User: How does an antibody grip a greasy patch ringed with charge, most of it negative? That is the problem on this carrier domain-containing protein.

Target: MTANETIEAVKVALAEVLQRELPEITESTRLFDELHLDSTSVLELLMALEDALDIEVDPEELRAEDFTTVGSLAEYLRARPSELSRG

Starting antibody Fv: VH: EVQLVESGGGLVQPGGSLKLSCAASGFTFSDSFMNWVRQAPGKGLEWVARILTKSYNYDTYYADSVKDRFTISRDDSKNTAYLQMNNLKTEDTAVYYCARLSGRRDDPSSYWGQGTLVTVSS VL: QTVVTQEPSLTVSPGGTVTLTCGSSTGAVGKFIFSNWVQQKPGQAPRGLIGSTSTRNSGTPARFSGSLLGGKAALTLSGVQPEDEAEYYCLLTWFQVPVFGGGTKLTVL

Predicted structure:
Amino acid sequence: MTANETIEAVKVALAEVLQRELPEITESTRLFDELHLDSTSVLELLMALEDALDIEVDPEELRAEDFTTVGSLAEYLRARPSELSRG
Amino acid sequence: EVQLVESGGGLVQPGGSLKLSCAASGFTFSDSFMNWVRQAPGKGLEWVARILTKSYNYDTYYADSVKDRFTISRDDSKNTAYLQMNNLKTEDTAVYYCARLSGRRDDPSSYWGQGTLVTVSS
Amino acid sequence: QTVVTQEPSLTVSPGGTVTLTCGSSTGAVGKFIFSNWVQQKPGQAPRGLIGSTSTRNSGTPARFSGSLLGGKAALTLSGVQPEDEAEYYCLLTWFQVPVFGGGTKLTVL
Repeated sequence: MTANETIEAVKVALAEVLQRELPEITESTRLFDELHLDSTSVLELLMALEDALDIEVDPEELRAEDFTTVGSLAEYLRARPSELSRG
Repeated sequence: EVQLVESGGGLVQPGGSLKLSCAASGFTFSDSFMNWVRQAPGKGLEWVARILTKSYNYDTYYADSVKDRFTISRDDSKNTAYLQMNNLKTEDTAVYYCARLSGRRDDPSSYWGQGTLVTVSS
Repeated sequence: QTVVTQEPSLTVSPGGTVTLTCGSSTGAVGKFIFSNWVQQKPGQAPRGLIGSTSTRNSGTPARFSGSLLGGKAALTLSGVQPEDEAEYYCLLTWFQVPVFGGGTKLTVL
């Protein structure tokens, strides 16, 4: 997927998890400080994104720094192997 | 056969320092996150520190109780993890275990050493 | 601060079935809060039993099974043996920071 497609998937998943329309989100939008995600919301977000992007996130390799901004999360997700390509 | 062998424990005065070593064999050490876990006499297990692999820039994590006093490190060429303990306090008295706490997809087992005793007493 | 909660003690008869639970103060235990189970007998080093919620370590007897139960990690022992008398710790990991529970002392009578 392209960077723009991944960022849009992140925005859609954020709206679903927070259950509200989000005004303006950019790559620099901070997930915790600006969007106020908590631990439960992060778990829901990851599950939604695995499904939407058909990827597998390894729970034992999760690092908080990959979830700093929308952009850093999108970059992390693009680096994940697709479940279809993992065979 | 997997082995983790801790060494370097002993008796030290409060304010003193010790360095623990953990020699690993029987698994791919360089692909494993390594940990120190301690157990005070008659108490439960307490995680102390974790060091990640080279692909994660050897990032480190510490329990609040030891932050800024303890430093975890590793030498992948020697299959060895270390714990530098500075400014030791009596509440640091414990058996210290080296461990791989979580496995990998191809080897999901955790591994534990036998422990080395650190006693902090005047 | 994350708190990991286990039953302090449980008793089971030989041949019986018992389930130990492990909950987190930060949310439901599931795919992204990783659970491990560790056994420790008096005077011995800890021994890993279950990783990744349900995967047995090498040498873990088949009577030990790990699962999820109502947002908690669970360790079920079916057909308990006298040698299963031990302390059992759960370990929950979130963003590379593992936290041990207080342990469950299992007595086999």

Model: It has to cover the nonpolar surface while leaving the charges with partners or water. Every structure and binding outcome here is a computational prediction, not a measurement. Numbering is sequential along each chain; antibody residues are marked heavy or light, and the others belong to the target.

At the start, light Phe32 lies against Leu43, Leu46, Met47, Glu50, Val57, Pro59 and Leu62, with light Trp94 and light Phe95 extending the cover. At the rim, light Lys31 forms a salt bridge with Glu50, and heavy Asp59 with Arg63. Each mutant is compared with the incumbent, the best design so far.

User: What does heavy tyrosine 56 to arginine do?

Model: It is predicted to be damaging. The tyrosine, in CDR-H2, hydrogen-bonds to Glu61 and rests against it and Arg63. Arginine might suit the glutamate yet be repelled by Arg63, though the mutant has no reliable placement to confirm this.

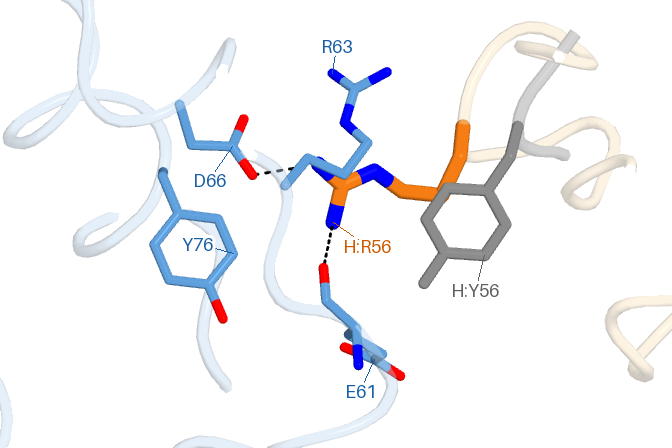
Heavy tyrosine 56 to arginine near Glu61 and Arg63, with the old side chain gray, the new one orange and target residues blue. Throughout, dashed lines are the polar contacts of just the one model drawn; some don't hold up in repeat predictions, and the text doesn't count them.

User: And heavy arginine 105 to lysine?

Model: The mutant scores level with the incumbent, which stays. In CDR-H3, lysine keeps the salt bridge to Glu56 and avoids the close approach to positively charged Arg86, while light Trp94 loses contact with Leu43. Either cation seems to serve.

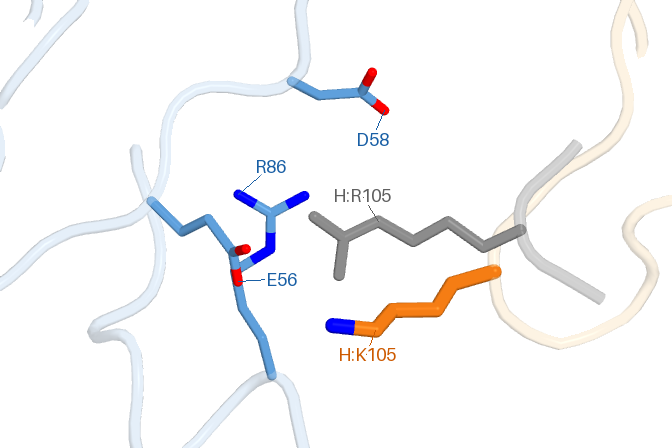
Heavy arginine 105 to lysine, with Glu56, Asp58 and Arg86.

User: What about heavy leucine 52 to glutamine, light threonine 26 to serine and light alanine 28 to methionine together?

Model: This is a poorer predicted binder. The original residues only graze the target: heavy Leu52 at Arg63, light Thr26 at Ser39 and Thr40, and light Ala28 at Leu43. Those faint contacts do not explain the decline, and the mutant's placement is uncertain.

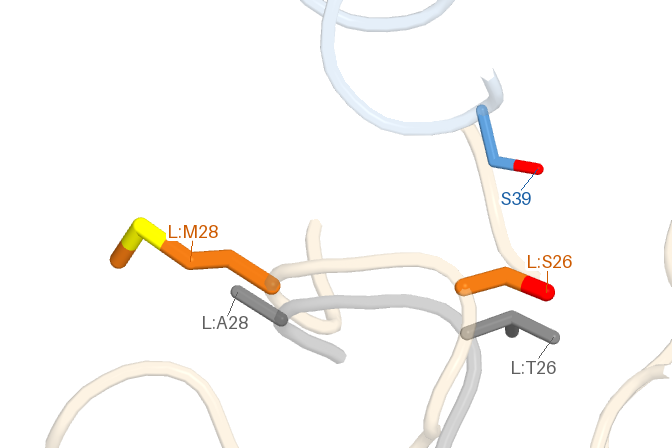
Light threonine 26 to serine and light alanine 28 to methionine, near Ser39.

User: Suppose we combine heavy phenylalanine 33 to tyrosine, heavy arginine 105 to asparagine and light phenylalanine 95 to valine?

Model: That mutant scores below the incumbent and has no dependable bound structure. Beforehand, heavy Phe33 brushes Glu60, heavy Arg105 pairs with Glu56, and light Phe95 nestles among Val42, Leu62, Arg63, Ala64 and Phe67. Removing the charge or shortening the nonpolar side chain could hurt, but the effects cannot be separated.

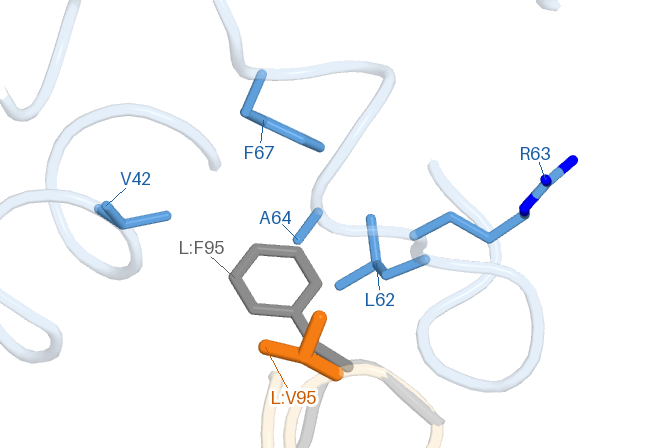
Light phenylalanine 95 to valine, overlaid on the earlier pose beside Val42, Leu62 and Phe67.

User: How about heavy serine 102 to arginine, heavy glycine 103 to lysine and light phenylalanine 32 to asparagine?

Model: By the model, it is less likely to bind, and its position is unresolved. Heavy Ser102 gives up the hydroxyl that bonds to Glu60, heavy Gly103 has no stable contact to lose, and light Phe32 surrenders its ring. Extra positive charge does not rescue this combination, despite the acidic rim.

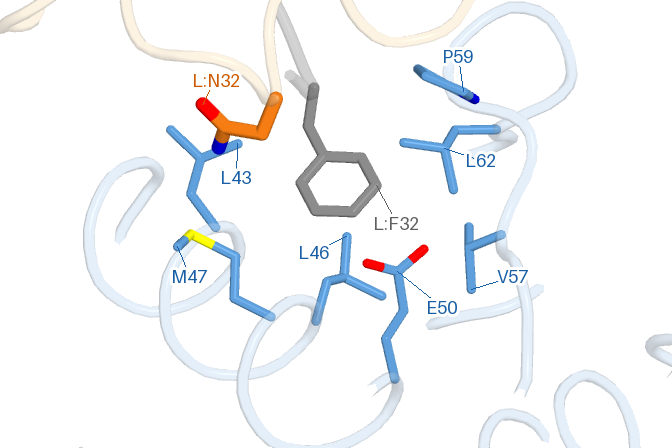
Light phenylalanine 32 to asparagine, overlaid on the earlier pose beside Leu43, Leu46 and Met47.

User: What happens with light phenylalanine 95 to leucine?

Model: It is a far better predicted binder and becomes the incumbent. The CDR-L3 leucine retains Leu62, Arg63 and Ala64 but drops Val42 and Phe67. Elsewhere, light Lys31 gains a hydrogen bond to the Val57 backbone and contact with Pro59, while light Phe32 leaves Leu62 and light Trp94 leaves Ser39. A smaller, still hydrophobic side chain may let the neighboring loops settle better.

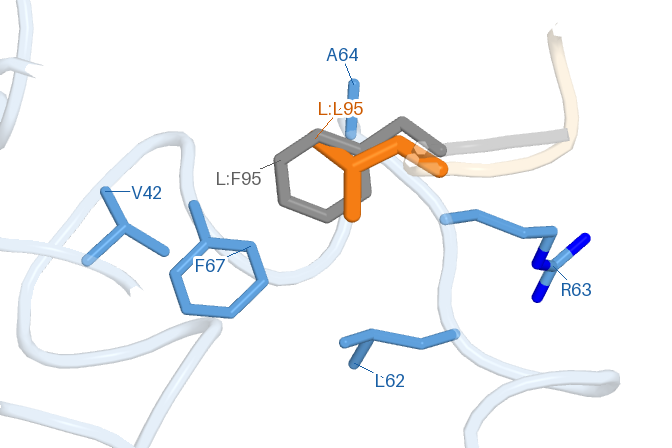
Light phenylalanine 95 to leucine, among Val42, Leu62, Arg63, Ala64 and Phe67.

User: With that leucine carried forward, what does light glycine 30 to threonine do?

Model: It is predicted to be tolerated, without gain, and is not kept. Glycine makes no lasting contact, and threonine only skims Leu43. Heavy Phe33 gains packing with Glu60 and light Trp94 with Leu62, while heavy Tyr56 lets go of Glu61 and light Lys31 of the Val57 backbone. These shifts may cancel.

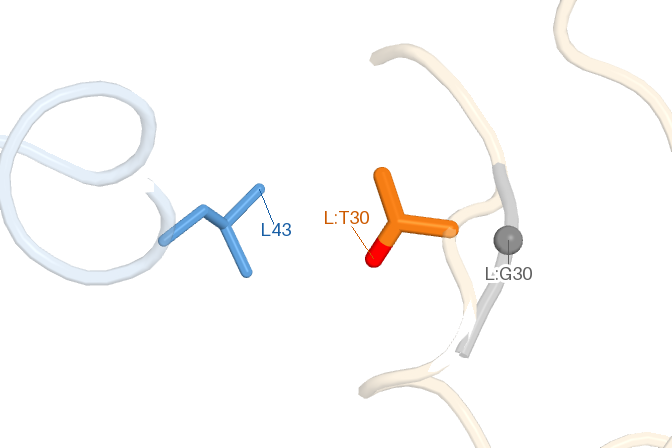
Light glycine 30 to threonine, beside Leu43.

User: And heavy tyrosine 56 to valine?

Model: The mutant scores below the incumbent. Tyrosine touches and hydrogen-bonds to Glu61, whereas valine scarcely reaches Arg63. Since the previous mutant loses the Glu61 contacts at no net cost, the ring's reach may matter more than that particular bond.

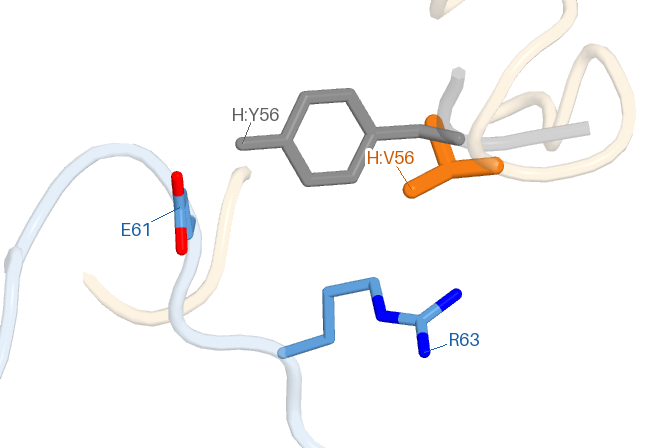
Heavy tyrosine 56 to valine, with Glu61 and Arg63.

User: What of heavy leucine 52 to tyrosine, heavy aspartate 59 to proline and light leucine 95 to asparagine?

Model: The set is predicted to be severely damaging, leaving no trustworthy pose. Heavy Leu52 only brushes Arg63, but heavy Asp59 forms a salt bridge with it, and light Leu95 sits against Leu62, Arg63 and Ala64. Proline removes a charge and constrains the backbone, asparagine puts an amide on a nonpolar surface, and tyrosine adds bulk. Any could contribute.

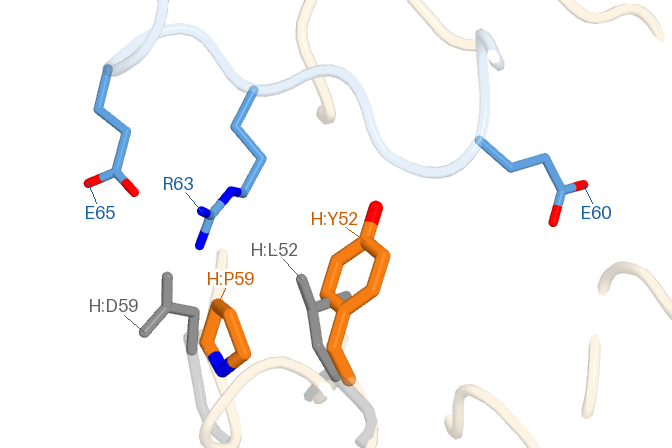
Heavy leucine 52 to tyrosine and heavy aspartate 59 to proline, overlaid on the earlier pose near Glu60, Arg63 and Glu65.

User: How does light lysine 31 to isoleucine fare?

Model: It is far less likely to bind, by the model. In the incumbent, this CDR-L1 lysine bridges Glu50 and Glu56, bonds to the Val57 backbone and leans on Pro59. The mutant cannot be placed with confidence, but isoleucine offers neither charge nor a side-chain hydrogen bond, which probably explains the loss.

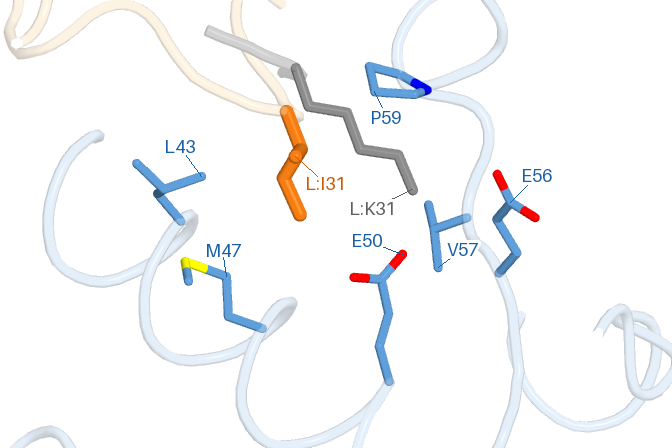
Light lysine 31 to isoleucine, with Glu50, Glu56, Val57 and Pro59.

User: And light tryptophan 94 to asparagine?

Model: This mutant scores far below the incumbent. Tryptophan covers Val42 and Leu43 on a target helix. No convincing complex emerges with asparagine, which is presumably too small and polar to shield them from water.

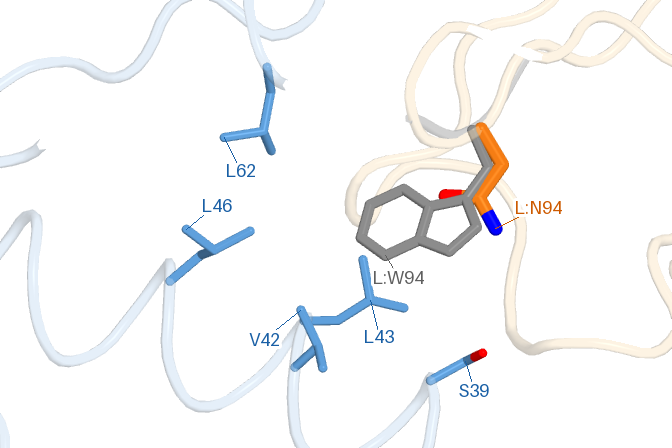
Light tryptophan 94 to asparagine, overlaid on the earlier pose beside Val42 and Leu43.

User: What about glycine 30 to threonine, isoleucine 33 to histidine and phenylalanine 34 to alanine, all in the light chain?

Model: The combination is predicted to be advantageous, and all three enter the incumbent. Light Thr30 now grazes Leu43, light His33 meets Leu43 as isoleucine does, and light Ala34 keeps the phenylalanine's contacts with Pro59 and Glu60. Heavy Ser102 adds packing against Glu60, while light Lys31 loses Val57 and Pro59. Less bulk may allow a closer fit, but the contacts give no clear cause. The threonine alone is neutral, and neither other mutation is isolated.

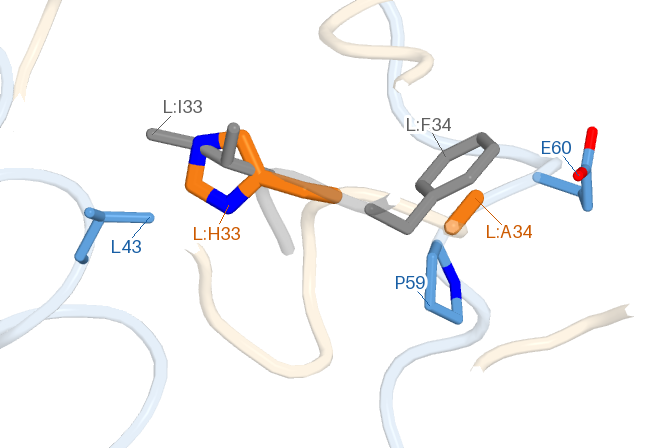
Light phenylalanine 34 to alanine and light isoleucine 33 to histidine, with Leu43, Pro59 and Glu60.

User: From there, what does light phenylalanine 32 to valine do?

Model: It makes a poorer predicted binder. The ring spans Leu43, Leu46, Met47, Glu50 and Val57; valine meets Ser39, Leu43 and Pro59. Light Lys31 loses its Glu50 salt bridge, and light His33 and light Trp94 leave Leu43. New contacts, including heavy Arg105 with Glu56, apparently fail to compensate, suggesting that the ring helps position its neighbors.

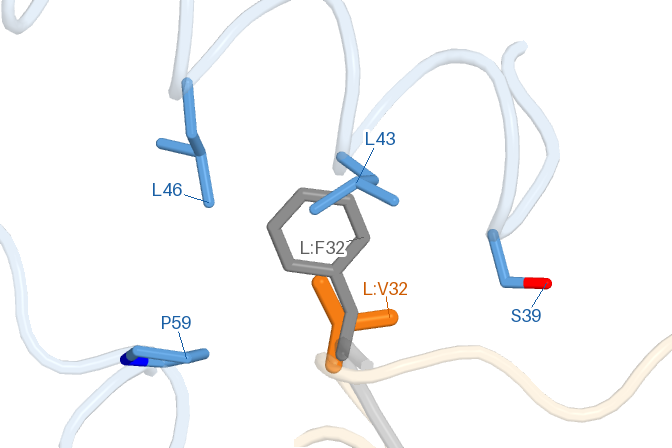
Light phenylalanine 32 to valine near Ser39, Leu43, Leu46 and Pro59, with the old binder overlaid on the new pose.

User: And heavy serine 102 to isoleucine, heavy arginine 105 to lysine and light phenylalanine 32 to asparagine?

Model: That mutant is much less likely to bind, by the model. Heavy Ile102 touches Glu60 without serine's hydrogen bond, and heavy position 105 trades a glancing contact with Arg86 for one with Gly87. Light Asn32 touches Leu46 and hydrogen-bonds to Glu50 but abandons Leu43, Met47 and Val57. The missing ring is a plausible cause, though perhaps not the only one.

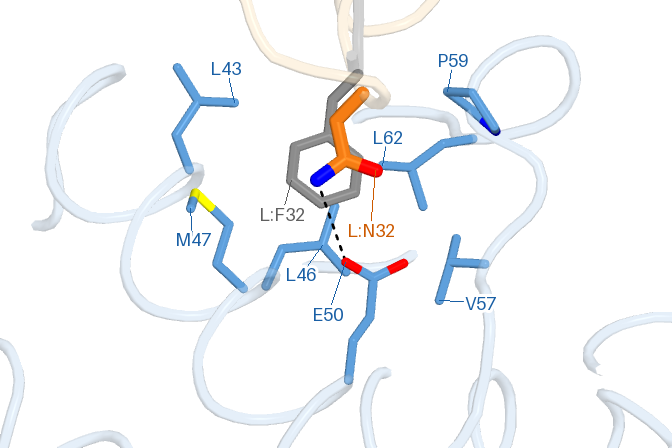
Light phenylalanine 32 to asparagine, with Leu43, Leu46, Met47, Glu50 and Val57.

User: What about light phenylalanine 32 to tyrosine?

Model: It scores about the same as the incumbent, so phenylalanine stays. Tyrosine preserves the ring's contacts and adds hydrogen bonds to Glu50 and the Met47 backbone. These may merely repay the cost of taking its hydroxyl out of water.

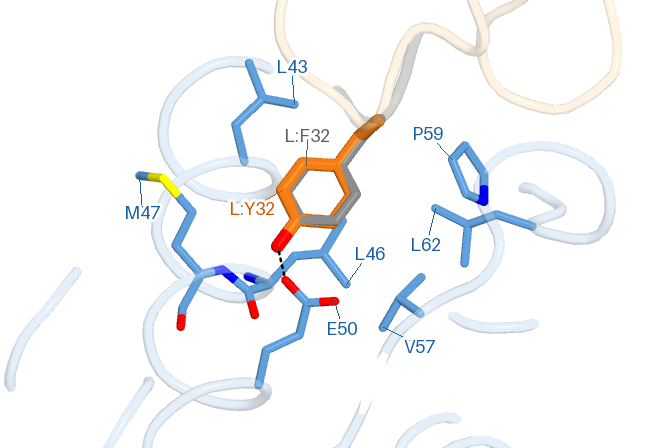
Light phenylalanine 32 to tyrosine, with Leu43, Leu46, Met47, Glu50 and Val57.

User: Which design is best overall?

Model: It is the one carrying light Thr30, light His33, light Ala34 and light Leu95, with the heavy chain unchanged. It is a far better predicted binder than the start, with moderate confidence in the modelled interface.

Final design: VH: EVQLVESGGGLVQPGGSLKLSCAASGFTFSDSFMNWVRQAPGKGLEWVARILTKSYNYDTYYADSVKDRFTISRDDSKNTAYLQMNNLKTEDTAVYYCARLSGRRDDPSSYWGQGTLVTVSS VL: QTVVTQEPSLTVSPGGTVTLTCGSSTGAVTKFHASNWVQQKPGQAPRGLIGSTSTRNSGTPARFSGSLLGGKAALTLSGVQPEDEAEYYCLLTWLQVPVFGGGTKLTVL

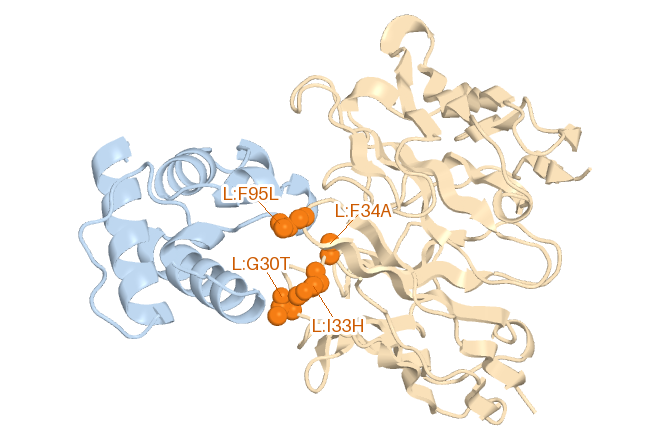
The final complex, with the target pale blue, the antibody pale orange and side chains that differ from the start as orange spheres.

User: So what does this target want from a binder?

Model: The predictions favor nonpolar cover from the light chain: an aromatic ring at light 32 over Leu43, Leu46 and Met47, tryptophan at light 94 over Val42 and Leu43, and leucine rather than phenylalanine at light 95 beside Leu62. Threonine, histidine and alanine at light 30, 33 and 34 are favored as a set.

At the rim, they favor lysine at light 31 facing Glu50, and tyrosine at heavy 56 beside Arg63. Heavy Asp59 pairs with Arg63, heavy Ser102 bonds to Glu60, and light Gln96 bonds to the backbone of Glu60 and Leu62, though no mutant isolates their contributions.

They argue against small replacements for the rings at light 32, light 94 and heavy 56, against arginine at heavy 56, and against a nonpolar residue at light 31. Extra positive charge or extra hydrogen bonds do not automatically improve predicted binding.